Client: My target is a ferredoxin from Actinomycetes: MKVHVDFDRCASSGTCVQLVPDVFELGDDGYLYLRDEEPDEDLRDDLDEAAEACPTDAISILEA

The starting design is an antibody Fv: VH: EVQLVESGGGLVQPGGSLRLSCAASGFTFSDYAIHWVRQAPGKGLEWVASIYDSLGLTYYADSVKGRFTISADTSKNTAYLQMNSLRAEDTAVYYCARKLEDTPGGDGFAYWGQGTLVTVSS VL: DIQMTQSPSSLSASVGDRVTITCRASQSIYSYLAWYQQKPGKAPKLLIYSSDNLASGVPSRFSGSRSGTDFTLTISSLQPEDFATYYCQQSGSMVRTFGQGTKVEIK

Here is the predicted structure of the unmutated complex.
């Protein structure tokens, strides 16, 4: 699977980092960064939860 | 059909102000960010600012922070760029742009206006 | 800000040549890179998005590729209408940046 972040919609809330720290990181500048653009399928449930919890719907889960 | 039309360019002295408009049509304005990109004569492209009005999100390039303000009026499908404390290096054609409608996985500006020229000269 | 180093700044080529243009990002931008073509007096035209996806209506002689933070635009057989300036653009952060441009001229 492939993770996409729409940076036009990103409020950098930190919620996705708390839910999936292996995939998301909050930088020193306060902005969201991806650690892993194509994570293992065993993270799918956590990633679906992070996408659902995003207040601006900035995170999309795509099939590779 | 998606259309973006810039207006408001002109000649202004250093230290002056100017407001640009980007009139949008052919899409749901509230579903997209509007971007401003400029190009100095004979030079490359420089991203300036963006607004996602329905989400209350604005972003600026460092070169314009504190001097430029981006805003929008969704009822008029129009974005604005208020440019204050203008400098000679702000001389450019200013484009507004929007991303491709169905690009989860990529951020390409598929739609551009014709551009409006801003000349800052004493 | 993420710096995009584009090379070469200009090149001369003949119709039928294979042309390769590169951009290097100063940090990871993932696959979030677009390529544009611009002709004098016109707005840029999107060619490639997400590093290797061809935009609608763009000829298949254009292709994009990625290796880490290095990105390549390739024109497999240059046509007369391809003489233009090409830009890369990253969107791996909230602040977008463009490469400096590559002018492709007729030899």
């Amino acid at each position: 699977m492939k993770v996409h972040v729409d940076f036009d919609r990103c409020a950098s809330s930190g919620t996705c980092v708390q839910l999936v720290p292996d995939v998301f990181e909050l930088g020193d500048d306060g902005y969201l960064y991806l650690r892993d653009e194509e994570p293992d399928e065993d993270l799918r449930d956590d990633l679906d939860e992070a996408a659902e919890a995003c207040p601006t719907d900035a995170i999309s889960i795509l099939e590779a | 059909e998606v259309q973006l039309v810039e207006s408001g360019g002109g000649l202004v002295q250093p230290g002056g102000s100017l407001r640009l408009s980007c009139a949008a049509s052919g899409f749901t304005f509230s579903d997209y960010a509007i971007h401003w990109v400029r190009q100095a004569p004979g030079k490359g492209l420089e991203w300036v600012a963006s607004i996602y009005d329905s989400l209350g999100l604005t972003y600026y390039a460092d070169s314009v922070k504190g001097r430029f303000t981006i805003s929008a009026d969704t009822s008029k499908n129009t974005a604005y760029l208020q440019m204050n404390s203008l400098r000679a290096e702000d001389t450019a054609v200013y484009y507004c742009a929007r991303k491709l409608e169905d690009t989860p996985g990529g951020d390409g500006f598929a739609y551009w206006g014709q551009g409006t020229l801003v000349t800052v000269s004493s | 800000d993420i710096q995009m180093t584009q090379s070469p700044s200009s090149l001369s080529a003949s119709v039928g040549d294979r042309v390769t243009i590169t951009c290097r990002a100063s940090q990871s931008i993932y696959s979030y890179l677009a390529w544009y073509q611009q002709k004098p007096g016109k707005a840029p035209k999107l060619l490639i998005y997400s590093s290797d996806n061809l935009a609608s209506g763009v000829p298949s002689r254009f292709s994009g590729s990625r290796s880490g933070t290095d990105f390549t635009l390739t024109i497999s057989s240059l046509q007369p209408e391809d003489f233009a300036t090409y830009y890369c653009q990253q969107s791996g952060s909230m602040v977008r940046t463009f490469g400096q441009g590559t002018k492709v001229e007729i030899k």

How does it sit?

Consultant: It covers a largely acidic surface. Numbering sequentially along each chain, target D8 is surrounded by VH A33, H35 and K99 and by VL R96. CDR-H2 lies over target R9, VL Y30, Y32 and M94 gather around target F7, and VL S31 and R66 hold target E37. Structures and outcomes alike come from computer prediction, not from an assay.

Client: What does the mutation VL R96S in CDR-L3 do?

Consultant: It ranks worse. Arginine forms a salt bridge with target D8, which short, neutral serine cannot replace. That is a plausible cause, though the candidate has no reliable pose.

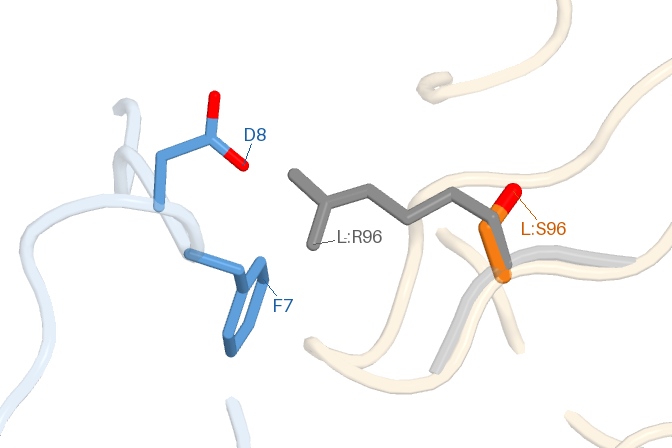
VL R96S overlaid on the baseline pose near target F7 and D8, with the old side chain gray, the new one orange and target residues blue. Each close-up shows one of several predicted models, with close polar atoms joined by dashes; a bond that most other predictions lack is treated as absent in the text.

Client: And VL R96K with VH Y52L in CDR-H2?

Consultant: This pair ranks better and becomes the baseline. Lysine keeps the bridge to target D8. Leucine still rests against target R9, giving up tyrosine's hydrogen bond to it and the contact with D8, while the backbone of VH D31 gains a bond to R9. Either mutation could be responsible.

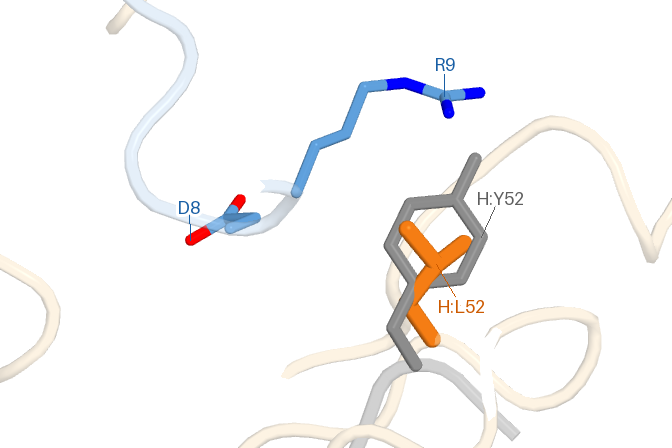
VH Y52L beside target D8 and R9.

Client: How about VH H35Y, L52R and K99S, one in each heavy-chain CDR?

Consultant: Predicted binding is far worse, with no dependable pose. The baseline's histidine hydrogen-bonds to target D8 and its lysine bridges to target D6 and D8, so two partners of these acids are replaced together. The new arginine may also repel target R9.

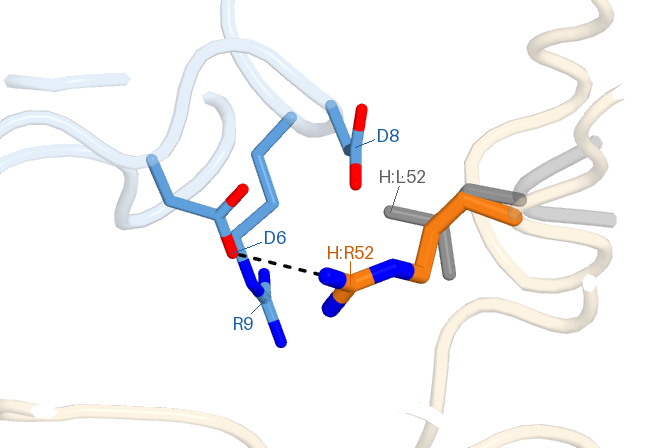
VH L52R with target D6, D8 and R9.

Client: What about VL S91R and G92D in CDR-L3?

Consultant: They rank far worse. Both small originals only graze target F7. Larger, charged side chains may not fit beside that ring, but the candidate cannot be placed with confidence.

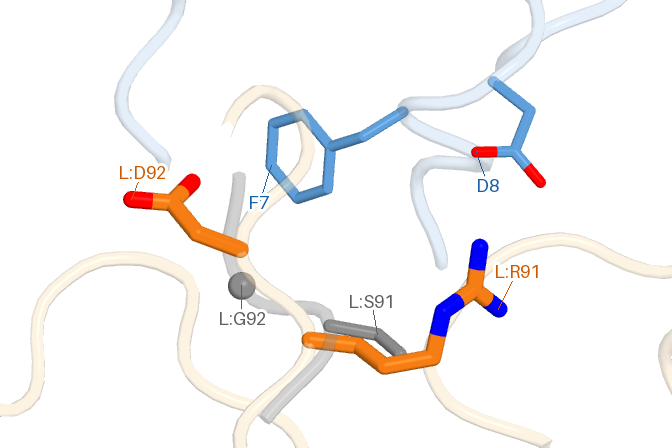
VL S91R and G92D overlaid on the baseline pose near target F7 and D8.

Client: Suppose we combine VH A33K in CDR-H1 with VH G106E in CDR-H3?

Consultant: That candidate is predicted to bind far worse, and its pose is uncertain. Alanine sits against target D8, where lysine may be too long despite its complementary charge. The glycine has no lasting contact, but glutamate could restrict the loop or be repelled by the acidic surface.

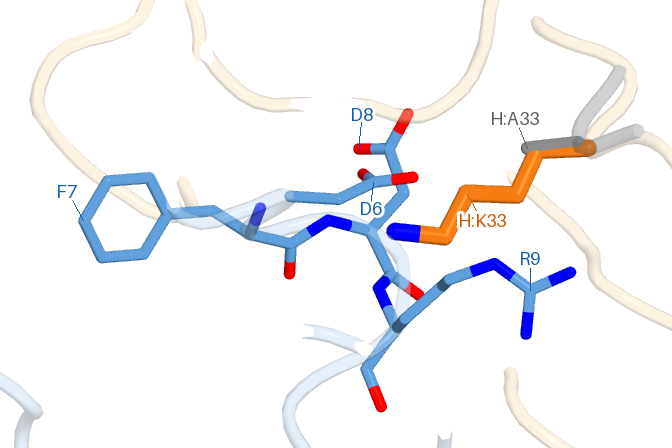
VH A33K overlaid on the baseline pose near target D6, F7, D8 and R9.

Client: And VH L55F in CDR-H2 with VL Y30M in CDR-L1?

Consultant: These rank better, and both carry forward. Methionine gives up tyrosine's contact with target F7 and its bond to the L34 backbone, but its flexible chain lies along target L34, R35, D36 and E37. VL Y32 and S93 also gain packing. Phenylalanine keeps target T56 but leaves R9, and the VH D31 bond disappears. The broader VL packing may outweigh those losses, though neither mutation is isolated.

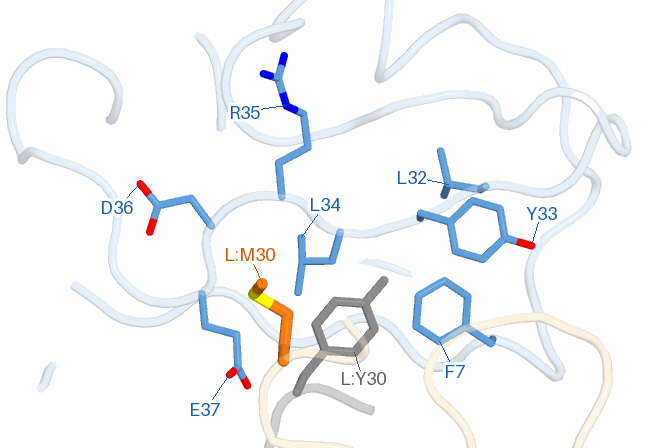
VL Y30M beside target F7 and the stretch from L32 to E37.

Client: What happens with VL Y32G, in CDR-L1?

Consultant: It ranks far worse. Tyrosine presses against target H4, F7, L34 and E37 and hydrogen-bonds to the V5 backbone. Glycine keeps none of this, and new CDR-H3 contacts with target H4 and S60 do not compensate, which marks the tyrosine as a likely anchor.

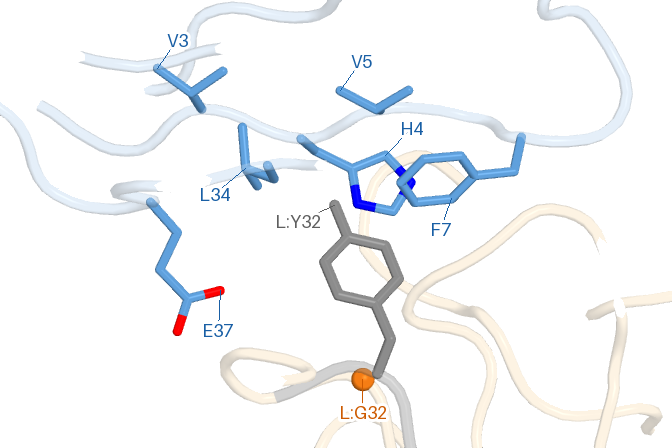
VL Y32G among target H4, V5, F7, L34 and E37.

Client: And VL Q27Y, in the same loop?

Consultant: It is predicted to bind better and joins the baseline. Glutamine only brushes target Y33, whereas tyrosine packs against it and hydrogen-bonds to target E25. VL M94 also picks up target L32. A ring tipped with a hydroxyl seems well matched to neighbouring aromatic and acidic residues.

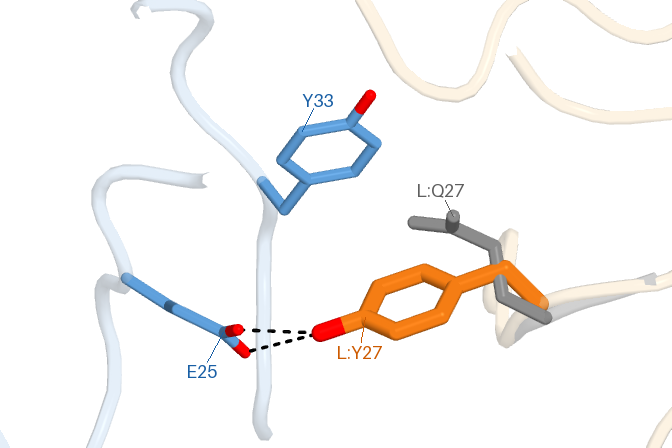
VL Q27Y with target E25 and Y33.

Client: How do VH A33Y and, in CDR-H2, VH Y59F fare?

Consultant: Together they rank far worse, leaving no trustworthy pose. A ring in place of alanine may crowd target D8, while phenylalanine lacks the hydroxyl for the bond to the target C10 backbone. Either could account for it.

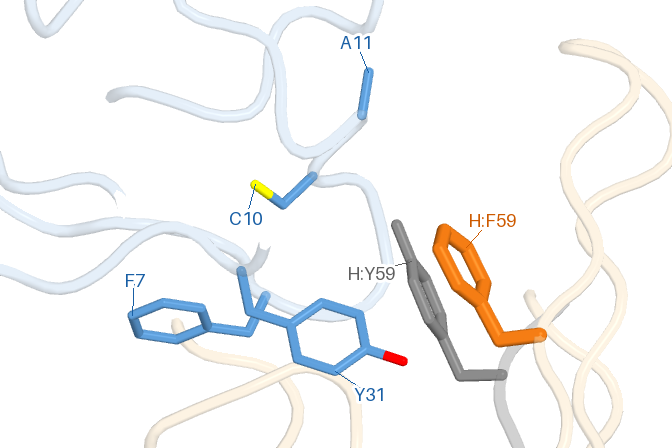
VH Y59F near target F7, C10, A11 and Y31.

Client: What of VH P104E in CDR-H3 with VL V95N in CDR-L3?

Consultant: Predicted binding is worse. Glutamate loses proline's contact with target L62. Asparagine still meets target Y31, though a polar amide may suit that ring less than valine does. VH Y59 also trades target Y31 for D8, and VL M94 loses target L32.

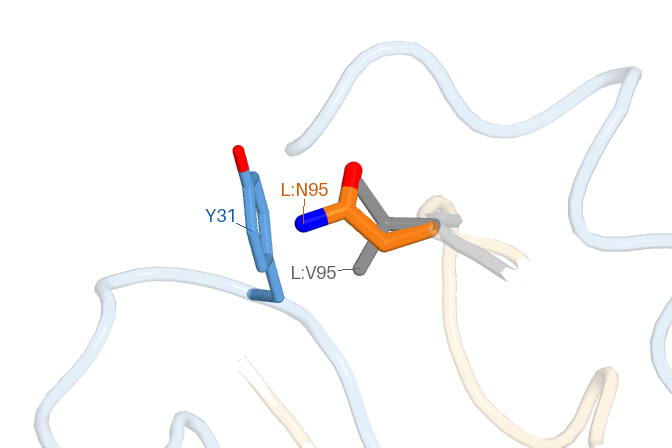
VL V95N beside target Y31.

Client: And VH H35K with VL S31R and V95Y?

Consultant: This candidate ranks far worse. Lysine gains a salt bridge to target D8, but arginine in CDR-L1 loses serine's hydrogen bonds to target E37, and tyrosine hardly reaches target Y31. VL M94 also comes away from target F7 and L32. Extra positive charge apparently cannot make up for poorer fit.

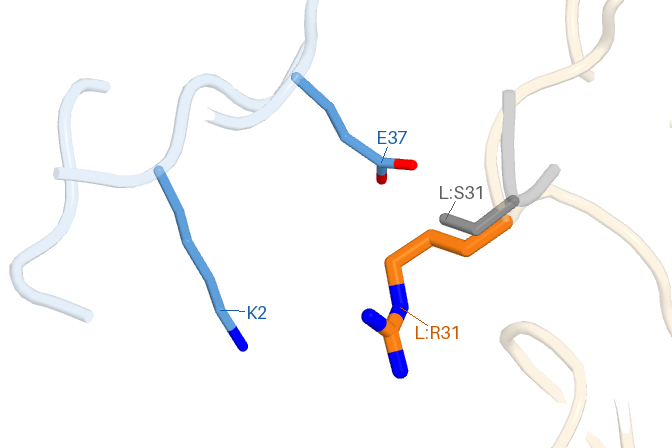
VL S31R with target K2 and E37.

Client: What about VH K99I with VL G92D?

Consultant: It is predicted to bind far worse, with no settled pose. Isoleucine cannot keep lysine's salt bridge to target D8, and aspartate puts charge where glycine skims target F7, L32 and Y33. Both are plausible liabilities.

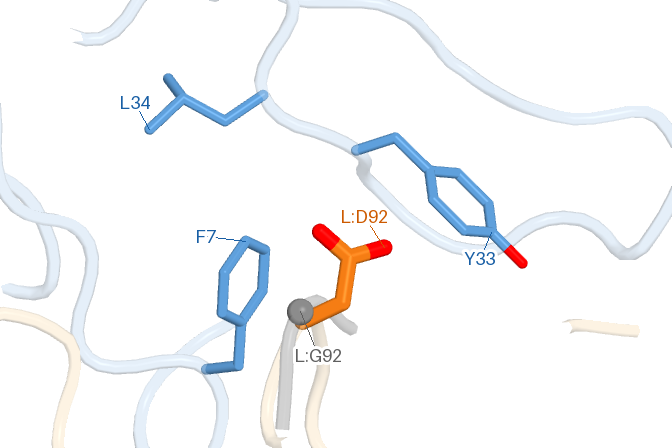
VL G92D overlaid on the baseline pose near target F7, Y33 and L34.

Client: And VH A33V with VH L52F?

Consultant: The pair ranks worse. Valine still touches target D8 and phenylalanine target R9, so their own contacts do not explain it. Added bulk may shift the fit: some VH contacts appear, but VH Y59 loses target Y31, and VL Y32 loses its bond to target H4 and its packing against E37.

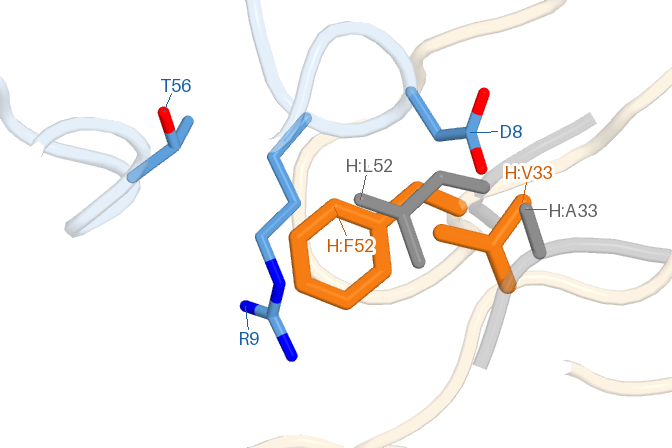
VH L52F and A33V near target D8, R9 and T56.

Client: How does VH P104E do alongside VL Y32T?

Consultant: That ranks far worse. Threonine holds none of tyrosine's contacts around target H4 and F7, and glutamate only skims target L62. The earlier glycine result points to the missing tyrosine, although glutamate may contribute.

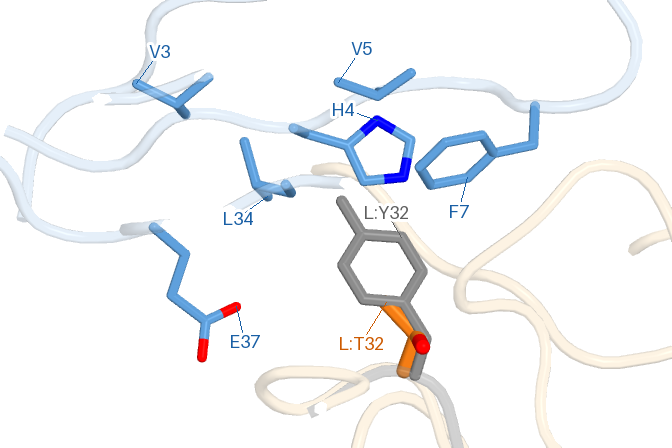
VL Y32T among target H4, V5, F7, L34 and E37.

Client: What about VH L57I in CDR-H2, VH P104V, and VL S93N in CDR-L3?

Consultant: Predicted binding is better, and all three enter the baseline. Asparagine exchanges serine's bond to the target L32 backbone for one to Y33, and packs against both target Y31 and Y33. Isoleucine keeps target R9 and A11, valine lets go of target L62, and VH K99 regains its bridge to target D6. Asparagine's longer reach may help, but the credit cannot be assigned.

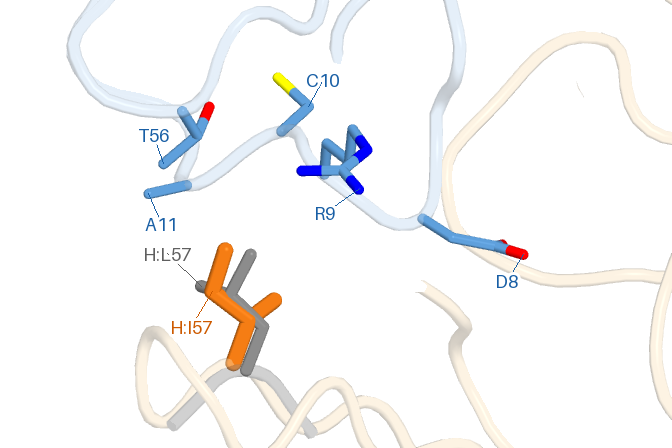
VH L57I near target R9, A11 and T56.

Client: And VL K96S?

Consultant: It ranks worse. The salt bridge to target D8 goes, as do the VH K99 bridge to target D6 and the VL N93 contact with target Y31. Serine has now trailed both arginine and lysine here, suggesting that positive charge matters.

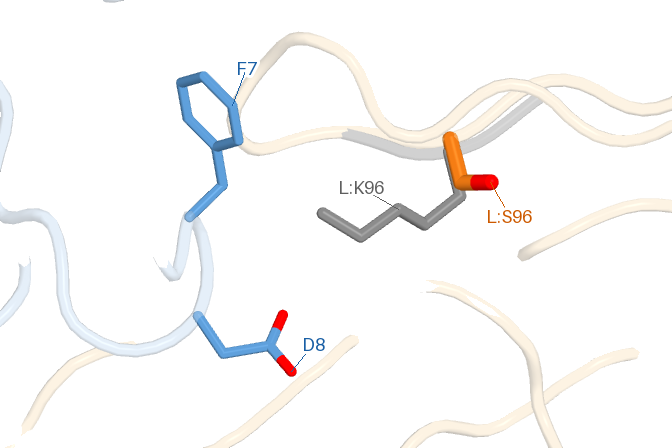
VL K96S beside target F7 and D8.

Client: What do VL S31Q, Y32F and N93V do together?

Consultant: They are predicted to bind far worse. Glutamine keeps only the backbone-mediated bond to target E37. Phenylalanine retains target F7 and L34 but loses H4, V5 and E37, and valine packs without bonding to target Y33. Each mutation removes hydrogen bonding, which the remaining packing probably cannot replace.

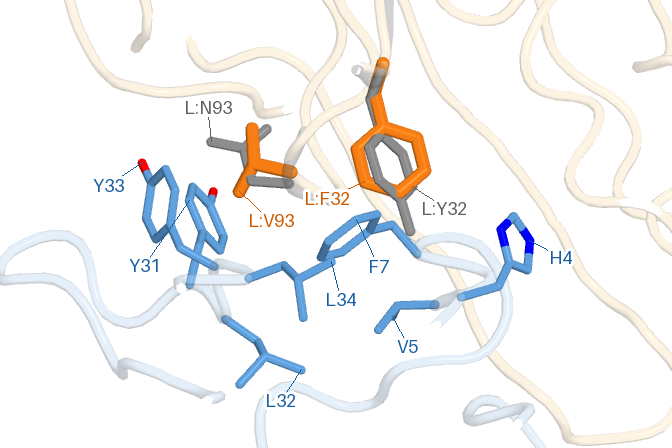
VL Y32F and N93V with target H4, V5, F7, Y31, Y33 and L34.

Client: Which design is best overall?

Consultant: The one carrying VH Y52L, L55F, L57I and P104V with VL Q27Y, Y30M, S93N and R96K. It ranks far better than the start, and its interface is confidently modelled.

Its sequence is: VH: EVQLVESGGGLVQPGGSLRLSCAASGFTFSDYAIHWVRQAPGKGLEWVASILDSFGITYYADSVKGRFTISADTSKNTAYLQMNSLRAEDTAVYYCARKLEDTVGGDGFAYWGQGTLVTVSS VL: DIQMTQSPSSLSASVGDRVTITCRASYSIMSYLAWYQQKPGKAPKLLIYSSDNLASGVPSRFSGSRSGTDFTLTISSLQPEDFATYYCQQSGNMVKTFGQGTKVEIK

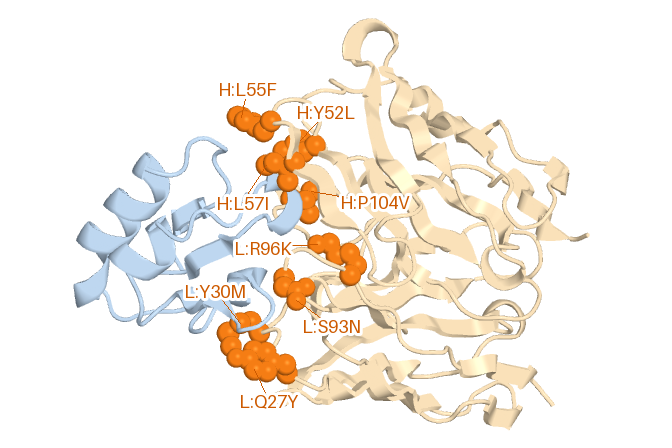
The whole final complex, with the target pale blue, the binder pale orange and side chains that differ from the start as orange spheres.

Client: So what does this target want from a binder?

Consultant: Single mutations give the clearest evidence. The predictions favor tyrosine at VL 32 to pack and hydrogen-bond around target H4, V5 and F7, tyrosine at VL 27 for target E25 and Y33, and a positive side chain at VL 96 for target D8.

Combined mutations more tentatively favor VH K99, H35 and a small A33 around target D8, with aliphatic residues at VH 52 and 57 against target R9. They also support flexible packing from VL M30 and hydrogen bonds from VH Y59, VL S31 and VL N93.

The predictions argue against bulk at VH 33, charged replacements at VL 91 and 92, and stripping out hydrogen-bonding groups. Even on this acidic surface, they favor positive charge only where it fits without disturbing the surrounding packing.